# Designing a nanobody against ribonuclease P protein

The target was the ribonuclease P protein component from Eubacteriales.

Target sequence: MRYRPLHHNNEFGRVYAKGKSYVDPALVLYVLKTRSKRTRVGLTATKKIGHAVQRNRARRVMKAAIDEHLDYNIGGYDLVFVARAQTPRLKSWQVSRAVARLFHKAGLPDKALAPDAPPPATRPPEGWAEGK

Starting nanobody, numbered sequentially along the chain: QVQLVESGGGLVQAGGSLRLSCAASGATFDDLNFTWFRQAPGKEREFVAAVLSLEDIMTYLPSVKGRFTISRDNAKNTVYLQMSSLKPEDTAVYYCGGKEVGYDGSGSSYIYWGQGTQVTVSS

Backbone model:
């Protein structure tokens, strides 16, 4: 498992209410510092994006980008990635670069910049959570 | 200084409806994310619904989804919680919370809270 999912809407609500937000044209990142040793990740795609196909595309491109950049062993975070209207229309590399920019703004370590960075994962992480 | 004022609470019969309002002042309304929480006697504060300033994102506690609708009216600087099909277990003090969106991580770390409004659902 590459990261632990956020499981409950109250966990999403806490991140939205108390977390810091970082905005990029491709997506929004919410960061809540926690006492946990592990980072948890949630994804949200608004119904304004479109029907299930477009929402699923947004989730897939964000998941791939998150897996490329997030080291789950950094610990101490609840992260929520929020798709924007254009997210499902972007190429995977555009979303990946947007995640890199958001990590830089947030001061999060970016594993894609490590000298021995592993190849990007091509499959979805286990235990994906969806915001409601 | 941001101020949030809830209103619209009261006593209602099971199956009834109420609309809660959260009026915001002292900040740019469009830069705030809003959250409704509730706290029943003897329980911890519980997330109910959120509406985000960007992309019109709305999320709900599963037990209220389909019955409650959060909305924002930018012209009136007000957030609403429309509650329908109310049940006795919805009885609680309802709190509106607000937090500024930070575009470069510069947003406020402070969470603004209203004083709360009581909702009582009788069987």
């Amino acid at each position: 498992m590459r990261y632990r999912p956020l499981h409950h809407n109250n966990e999403f609500g806490r991140v939205y209410a108390k977390g810091k937000s970082y905005v990029d044209p491709a997506l929004v990142l919410y960061v809540l510092k926690t006492r946990s040793k592990r980072t948890r990740v949630g994804l949200t795609a608004t119904k304004k994006i479109g029907h299930a196909v477009q929402r699923n595309r947004a989730r897939r491109v964000m998941k791939a980008a998150i897996d490329e950049h997030l080291d789950y062993n950094i610990g101490g975070y609840d992260l929520v990635f929020v798709a924007r209207a254009q997210t499902p229309r972007l190429k995977s590399w555009q979303v990946s670069r947007a995640v890199a920019r958001l990590f830089h703004k947030a001061g999060l370590p970016d594993k894609a910049l490590a000298p021995d960075a592993p190849p990007p994962a091509t499959r979805p992480p286990e235990g994906w959570a969806e915001g409601k | 200084q941001v101020q949030l004022v809830e209103s619209g609470g009261g006593l209602v019969q099971a199956g009834g409806s109420l609309r809660l309002s959260c009026a915001a002042s002292g900040a740019t309304f469009d830069d705030l994310n809003f959250t409704w929480f509730r706290q029943a006697p003897g329980k911890e504060r519980e997330f109910v619904a959120a509406v985000l300033s960007l992309e019109d994102i709305m999320t709900y506690l599963p037990s209220v989804k389909g019955r409650f609708t959060i909305s924002r009216d930018n012209a009136k600087n007000t957030v609403y919680l429309q509650m329908s099909s109310l049940k006795p277990e919805d009885t609680a003090v309802y709190y509106c919370g607000g937090k500024e969106v930070g575009y470069d991580g510069s947003g406020s770390s402070y969470i603004y809270w209203g004083q709360g409004t009581q909702v009582t659902v009788s069987s």

Every structure and outcome here was a computational prediction, not an experimental measurement.

## Candidate 1

L52P+L54Y+Y103G changed binder Leu52, which lay against target Tyr16 and Tyr30, and binder Leu54 and Tyr103, which both touched target Val23. The binder was expected to bind less tightly. No reliable pose emerged, perhaps because several hydrophobic contacts were disturbed together.

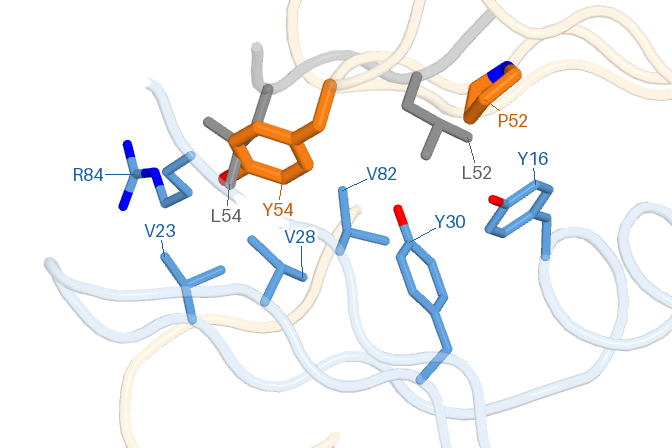
L54Y and L52P near target Tyr16, Val23 and Tyr30, with old side chains gray, new ones orange and target residues blue. The close-ups each come from a single predicted structure, whose polar contacts are dashed; only those that persist from model to model count as bonds in the text.

## Candidate 2

L52F+D56E+K99Y replaced binder Leu52, Asp56 (against target Lys48) and Lys99 (against target Lys18 and Gly19). Predicted binding worsened. The complex was too uncertain to interpret, though either new ring might have crowded the interface.

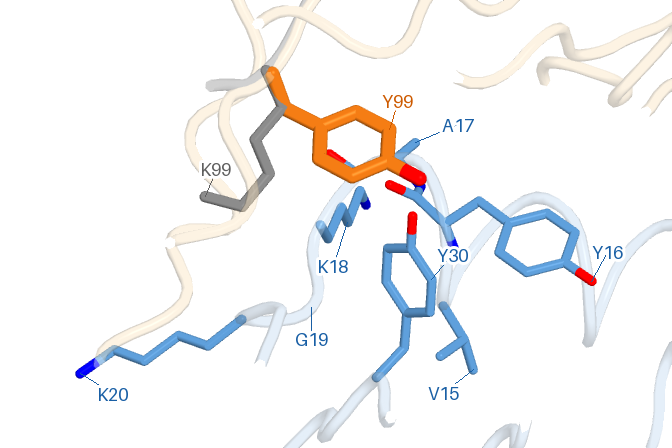
K99Y, laid onto the earlier design's pose, near target Ala17, Lys18 and Gly19.

## Candidate 3

L54I+I57P altered two CDR2 residues: Leu54 touched target Val23, and Ile57 touched target Thr44, Thr46 and Val82. Modelled binding came out much stronger, and this candidate replaced the starting design as the reference.

Ile54 kept target Val23 and also reached Val28 and Arg84, while Pro57 retained its predecessor's partners. Isoleucine's branching may have fitted this largely nonpolar patch better, and proline may have stiffened the loop, but their contributions were not separated.

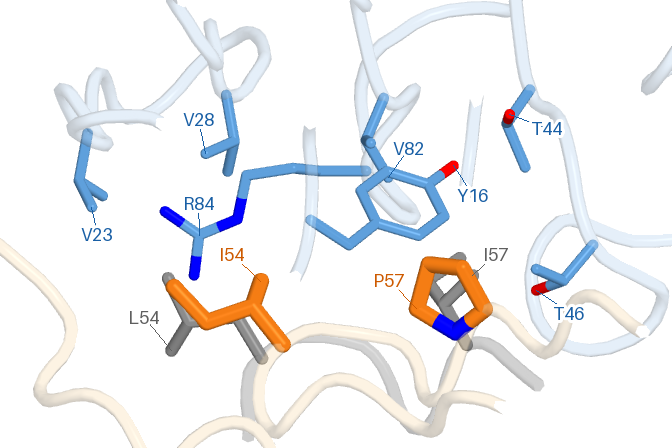
I57P and L54I with target Val23, Val28, Thr44, Thr46, Val82 and Arg84.

## Candidate 4

L52H+T59S+G107P changed binder Leu52 and Thr59, both against target Tyr16, and Gly107, which grazed target Lys20. The binder showed a large predicted loss in affinity and had no dependable pose. Less nonpolar surface around target Tyr16 was one possible cause, and a constrained CDR3 another.

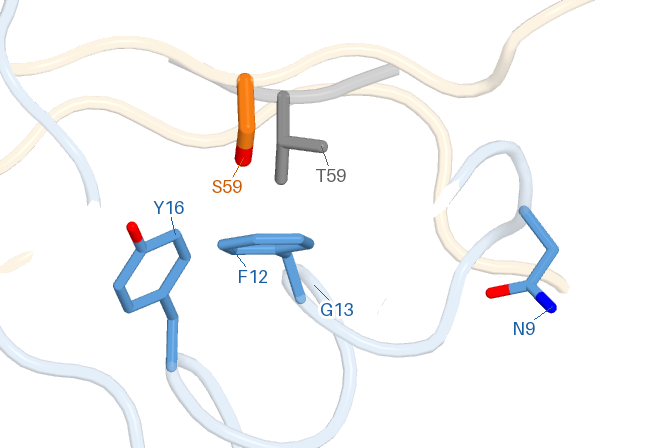
T59S near target Phe12, Gly13 and Tyr16.

## Candidate 5

P57I+T59E+G102K restored binder Ile57 beside target Val82, replaced Thr59 beside target Tyr16, and replaced Gly102, whose backbone hydrogen-bonded to target Ser21. Computed binding went down sharply, and placement became uncertain. Besides undoing part of an earlier gain, these mutations probably brought poorly accommodated charges to the interface.

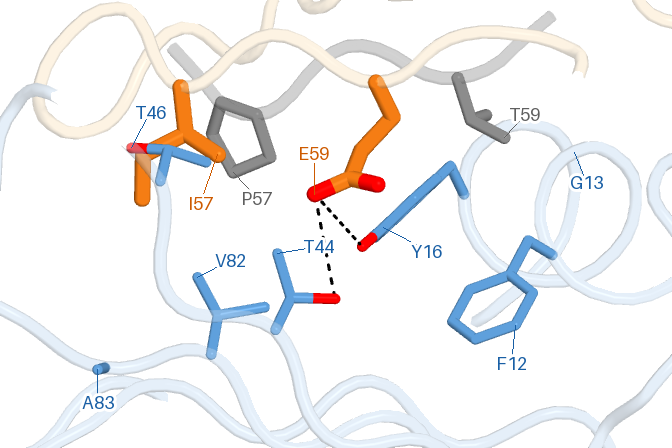
P57I and T59E near target Tyr16, Thr44, Thr46 and Val82.

## Candidate 6

G102Q+G105A gave side chains to two CDR3 glycines: Gly102, bonded to target Ser21, and Gly105, which brushed target Tyr22. The binder was expected to bind far less tightly. No trustworthy pose showed why, although the loop may have needed glycine's flexibility at one of these sites.

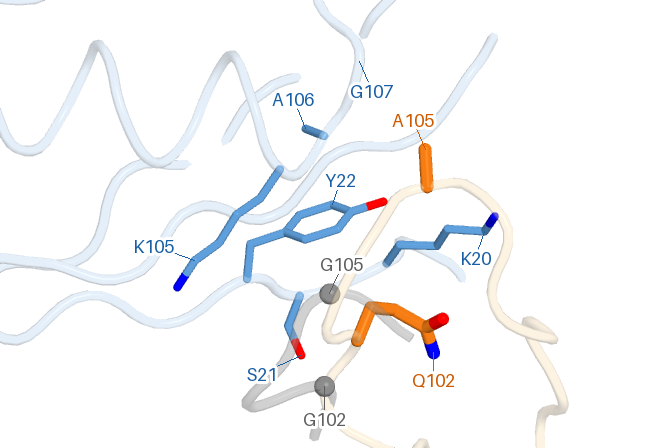
G102Q and G105A near target Lys20, Ser21 and Tyr22.

## Candidate 7

T35I+Y103F made two binder residues more hydrophobic: Thr35, against target Ala17, and Tyr103, against target Val23. The predicted consequence was weaker binding.

Both replacements kept their partners. Binder Lys99 left target Lys18, settled against Ala17 and hydrogen-bonded to the backbone of Ala17 and Gly19. These contacts did not explain the decline.

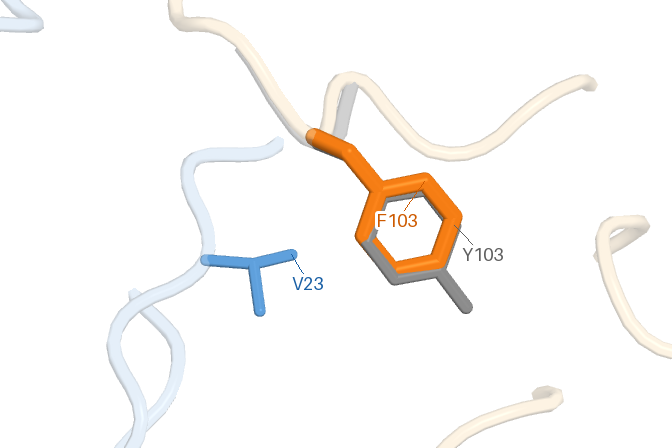
Y103F beside target Val23.

## Candidate 8

T59N+K99D replaced binder Thr59, on target Tyr16, and Lys99, on target Lys18. Modelled binding came out far weaker than for the reference, without a convincing pose. Aspartate might seem suited to a neighboring lysine, but it lacks the long aliphatic stem that had probably supplied the packing. Asn59 could equally have been responsible.

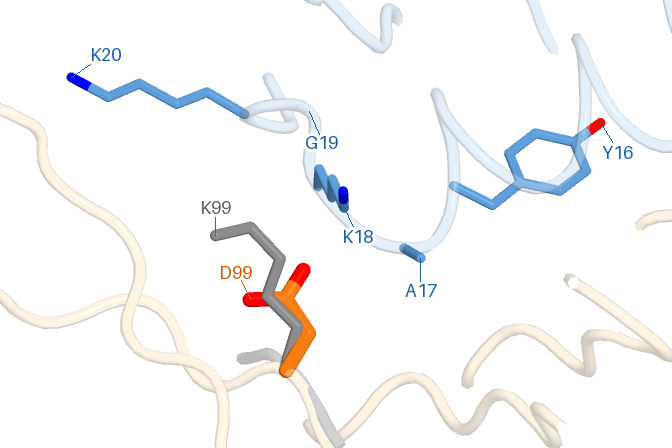
K99D, laid onto the earlier design's pose, near target Ala17, Lys18 and Gly19.

## Candidate 9

L52Y+G102S+Y103F changed binder Leu52 (against target Tyr16 and Tyr30), Gly102 (bonded to target Ser21) and Tyr103 (against target Val23). Predicted affinity fell steeply, and the binder could not be placed reliably. A ring at position 52 may have fitted poorly, although Phe103 had also appeared in an earlier loss.

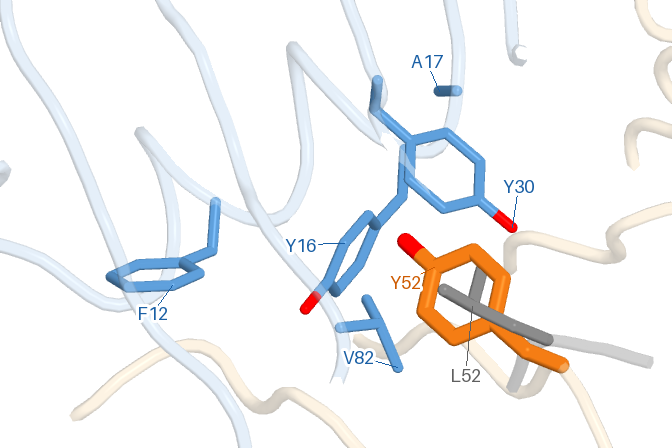
L52Y, laid onto the earlier design's pose, near target Tyr16, Tyr30 and Val82.

## Candidate 10

N33D+E100P+G102Q changed binder Asn33, hydrogen-bonded to target Tyr30; Glu100, which skimmed target Ser21; and Gly102, bonded to that same serine. Computed binding went up greatly, and this candidate became the reference.

Asp33 kept the hydrogen bond and also packed against target Tyr30. Gln102 lay against target Lys20, hydrogen-bonded with Ser21 and paired backbone to backbone with Tyr22. Pro100 made no stable contact but may have shaped the loop. The pose shifted: binder Phe37, Phe47 and Leu61 gained contacts with target Gly13, Asn10 and Asn9, respectively, while contacts from binder Thr35, Asp56 and Pro57 to target Ala17, Lys48 and Thr44 were lost.

Better pairing along the target strand plausibly helped. Gln102 had also appeared in candidate 6, so its effect apparently depended on the accompanying mutations.

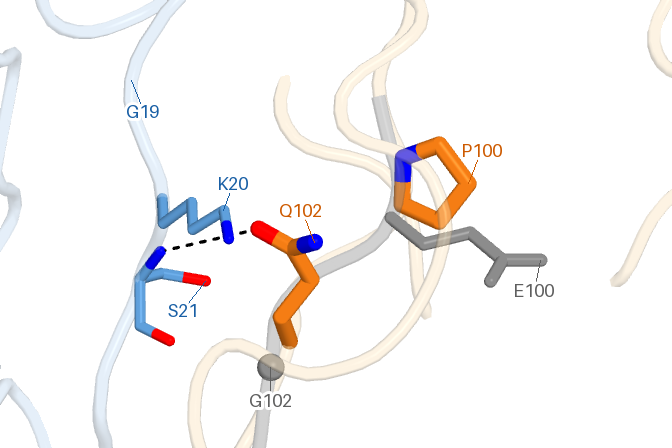
G102Q and E100P with target Gly19, Lys20 and Ser21.

## Candidate 11

L52A+E55Q+Q102S changed binder Leu52 on the two target tyrosines, Glu55 in a salt bridge with target Arg84, and Gln102 along target Lys20 to Tyr22. The binder was expected to bind less tightly.

Ala52 kept target Tyr16 but lost Tyr30. Neutral Gln55 lost the salt bridge and a hydrogen bond to the backbone of target Ala85. Ser102 retained only its backbone bond to target Ser21. Contacts gained elsewhere, such as binder Asp56 with target Lys48, apparently did not compensate.

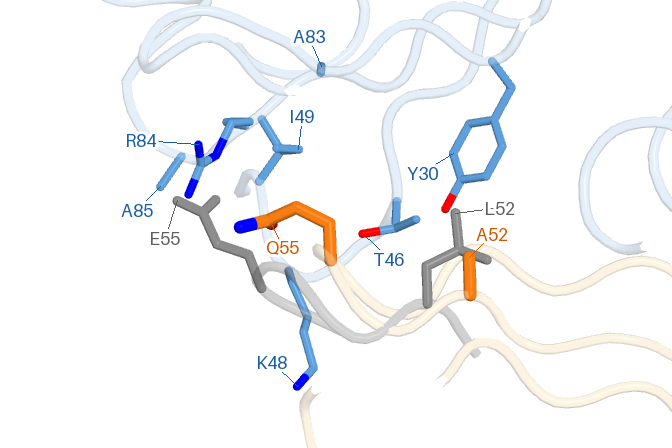
E55Q and L52A with target Tyr30, Thr46, Arg84 and Ala85.

## Candidate 12

D33V+L52N replaced binder Asp33 and Leu52, both touching target Tyr30. Predicted binding worsened greatly, leaving no credible pose. Valine's side chain cannot hydrogen-bond and asparagine offers little nonpolar surface, so swapping these roles probably suited neither the tyrosine's hydroxyl nor its ring.

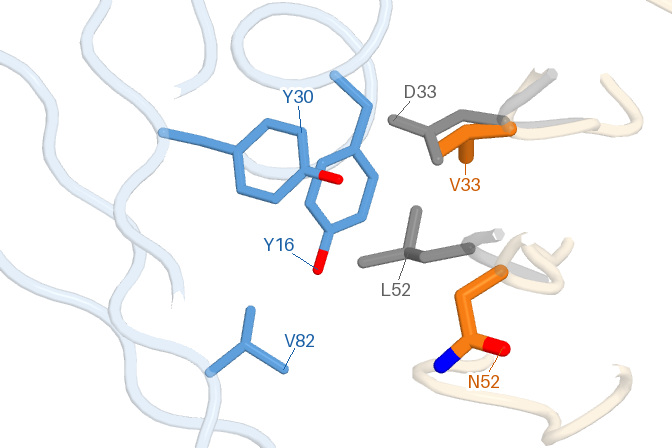
L52N and D33V, laid onto the earlier design's pose, near target Tyr16 and Tyr30.

## Candidate 13

L52W+T59D+V101L changed binder Leu52; Thr59, which now touched target Phe12 and hydrogen-bonded to Tyr16; and Val101, marginally near target Ser21 and Val23. Modelled binding came out far weaker, with the pose unresolved. Tryptophan's bulk or aspartate's charge may have disrupted the fit around target Tyr16.

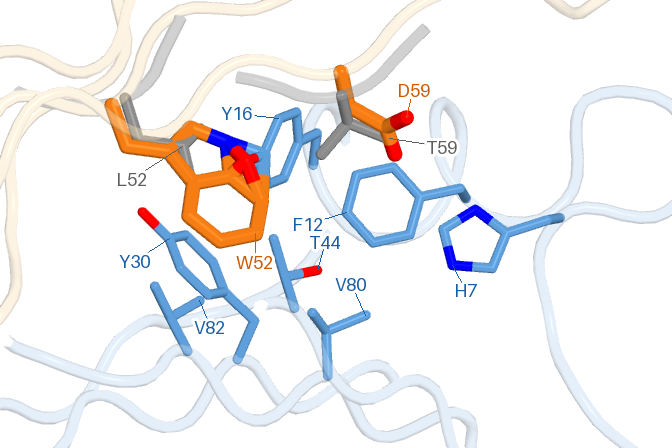
L52W and T59D near target Phe12, Tyr16 and Tyr30.

## Candidate 14

Y103P+D104N replaced binder Tyr103, which packed against target Val23 and paired with its backbone, and Asp104, which brushed target Ser21, Tyr22 and Lys105. The binder showed a large predicted loss in affinity.

Both new residues made only glancing contacts, and binder Phe37, Phe47 and Ala50 lost interactions with the target helix. Proline has neither an aromatic ring nor a backbone NH, which likely undermined the pairing with target Val23.

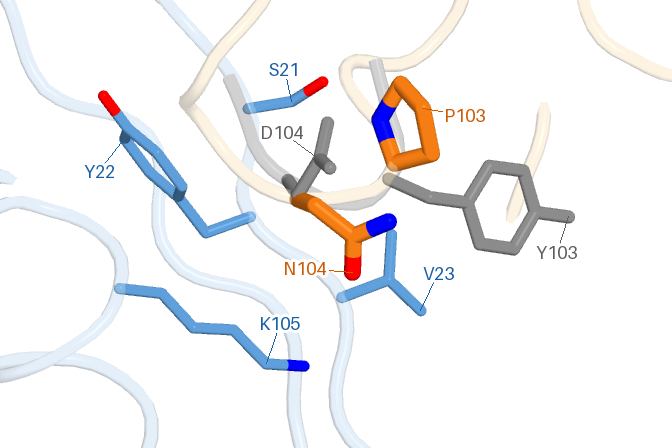
Y103P and D104N with target Ser21, Tyr22, Val23 and Lys105.

## Candidate 15

V101N+G105N changed binder Val101, at the interface's edge, and Gly105, now paired with the backbone of target Ser21. Computed binding went down sharply, and no pose was dependable. Together with candidate 6, this suggested that position 105 needed glycine, though neither candidate isolated it.

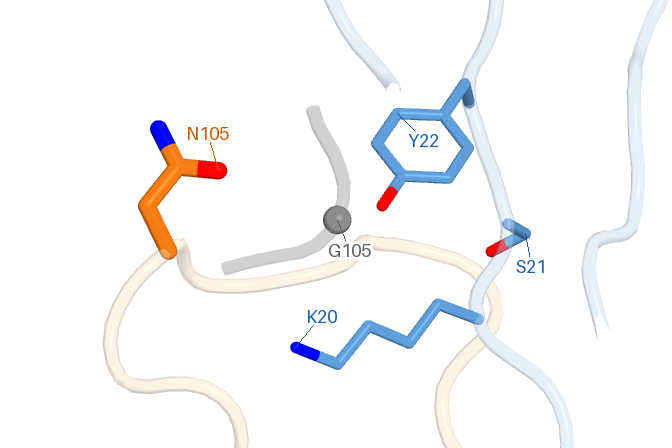
G105N, laid onto the earlier design's pose, near target Lys20, Ser21 and Tyr22.

## Candidate 16

E55R+V101I+I111L changed binder Glu55, salt-bridged to target Arg84, along with peripheral Val101 and Ile111, which touched target Ala17. The binder was expected to bind far less tightly and could not be positioned with confidence. Repulsion between binder Arg55 and target Arg84 was a likely contributor.

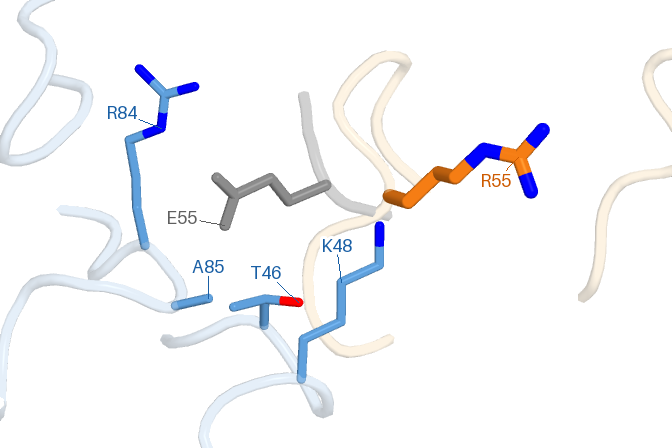
E55R, laid onto the earlier design's pose, near target Thr46, Lys48 and Arg84.

## Candidate 17

L52F+I54V enlarged binder Leu52, against target Tyr16 and Tyr30, and shortened Ile54, against target Val28 and Arg84. Predicted binding worsened greatly, again without a reliable pose. Crowding at the first site or lost packing at the second could have accounted for it.

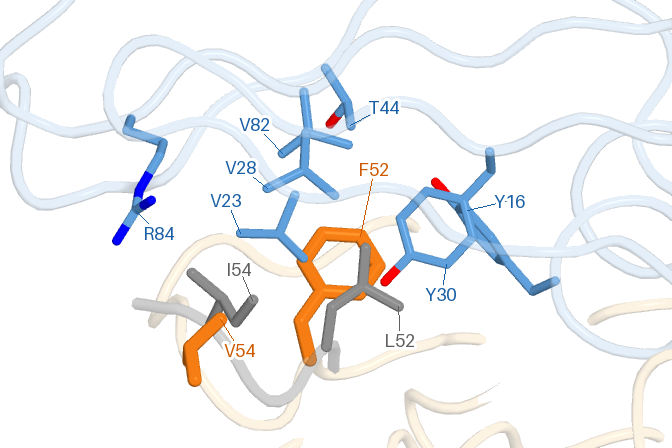
I54V and L52F, laid onto the earlier design's pose, near target Tyr16, Val28, Tyr30 and Arg84.

## What the predictions favored

Candidate 10 was the best overall, carrying N33D+L54I+I57P+E100P+G102Q. It had a confidently modelled interface and was predicted to bind far better than the starting nanobody.

Final sequence: QVQLVESGGGLVQAGGSLRLSCAASGATFDDLDFTWFRQAPGKEREFVAAVLSIEDPMTYLPSVKGRFTISRDNAKNTVYLQMSSLKPEDTAVYYCGGKPVQYDGSGSSYIYWGQGTQVTVSS

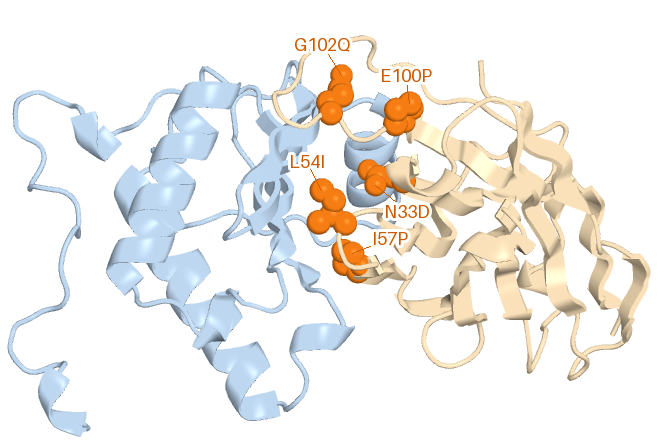
The final complex, with the target pale blue, the binder pale orange and side chains that differ from the start as orange spheres.

Mutations always came in groups, so preferences at single positions remained inferences. Around target Tyr16 and Tyr30, the predictions favored a medium aliphatic side chain, binder Leu52, flanked by hydrogen-bonding Asp33 and Thr59. They favored compact nonpolar Ile54 and Pro57 against target Val28 and Val82, and acidic Glu55 opposite target Arg84.

Along target Lys20 to Val23, they favored backbone pairing through binder Gln102, Tyr103 and Gly105, with Pro100 nearby. Binder Phe37, Phe47 and Ile111 covered the target helix, while Lys99 donated hydrogen bonds to the backbone at its end.

The predictions argued against aromatic, polar or smaller replacements for binder Leu52, acidic residues at 59, loss or reversal of the charge at 55, proline at 103, and any side chain at 105.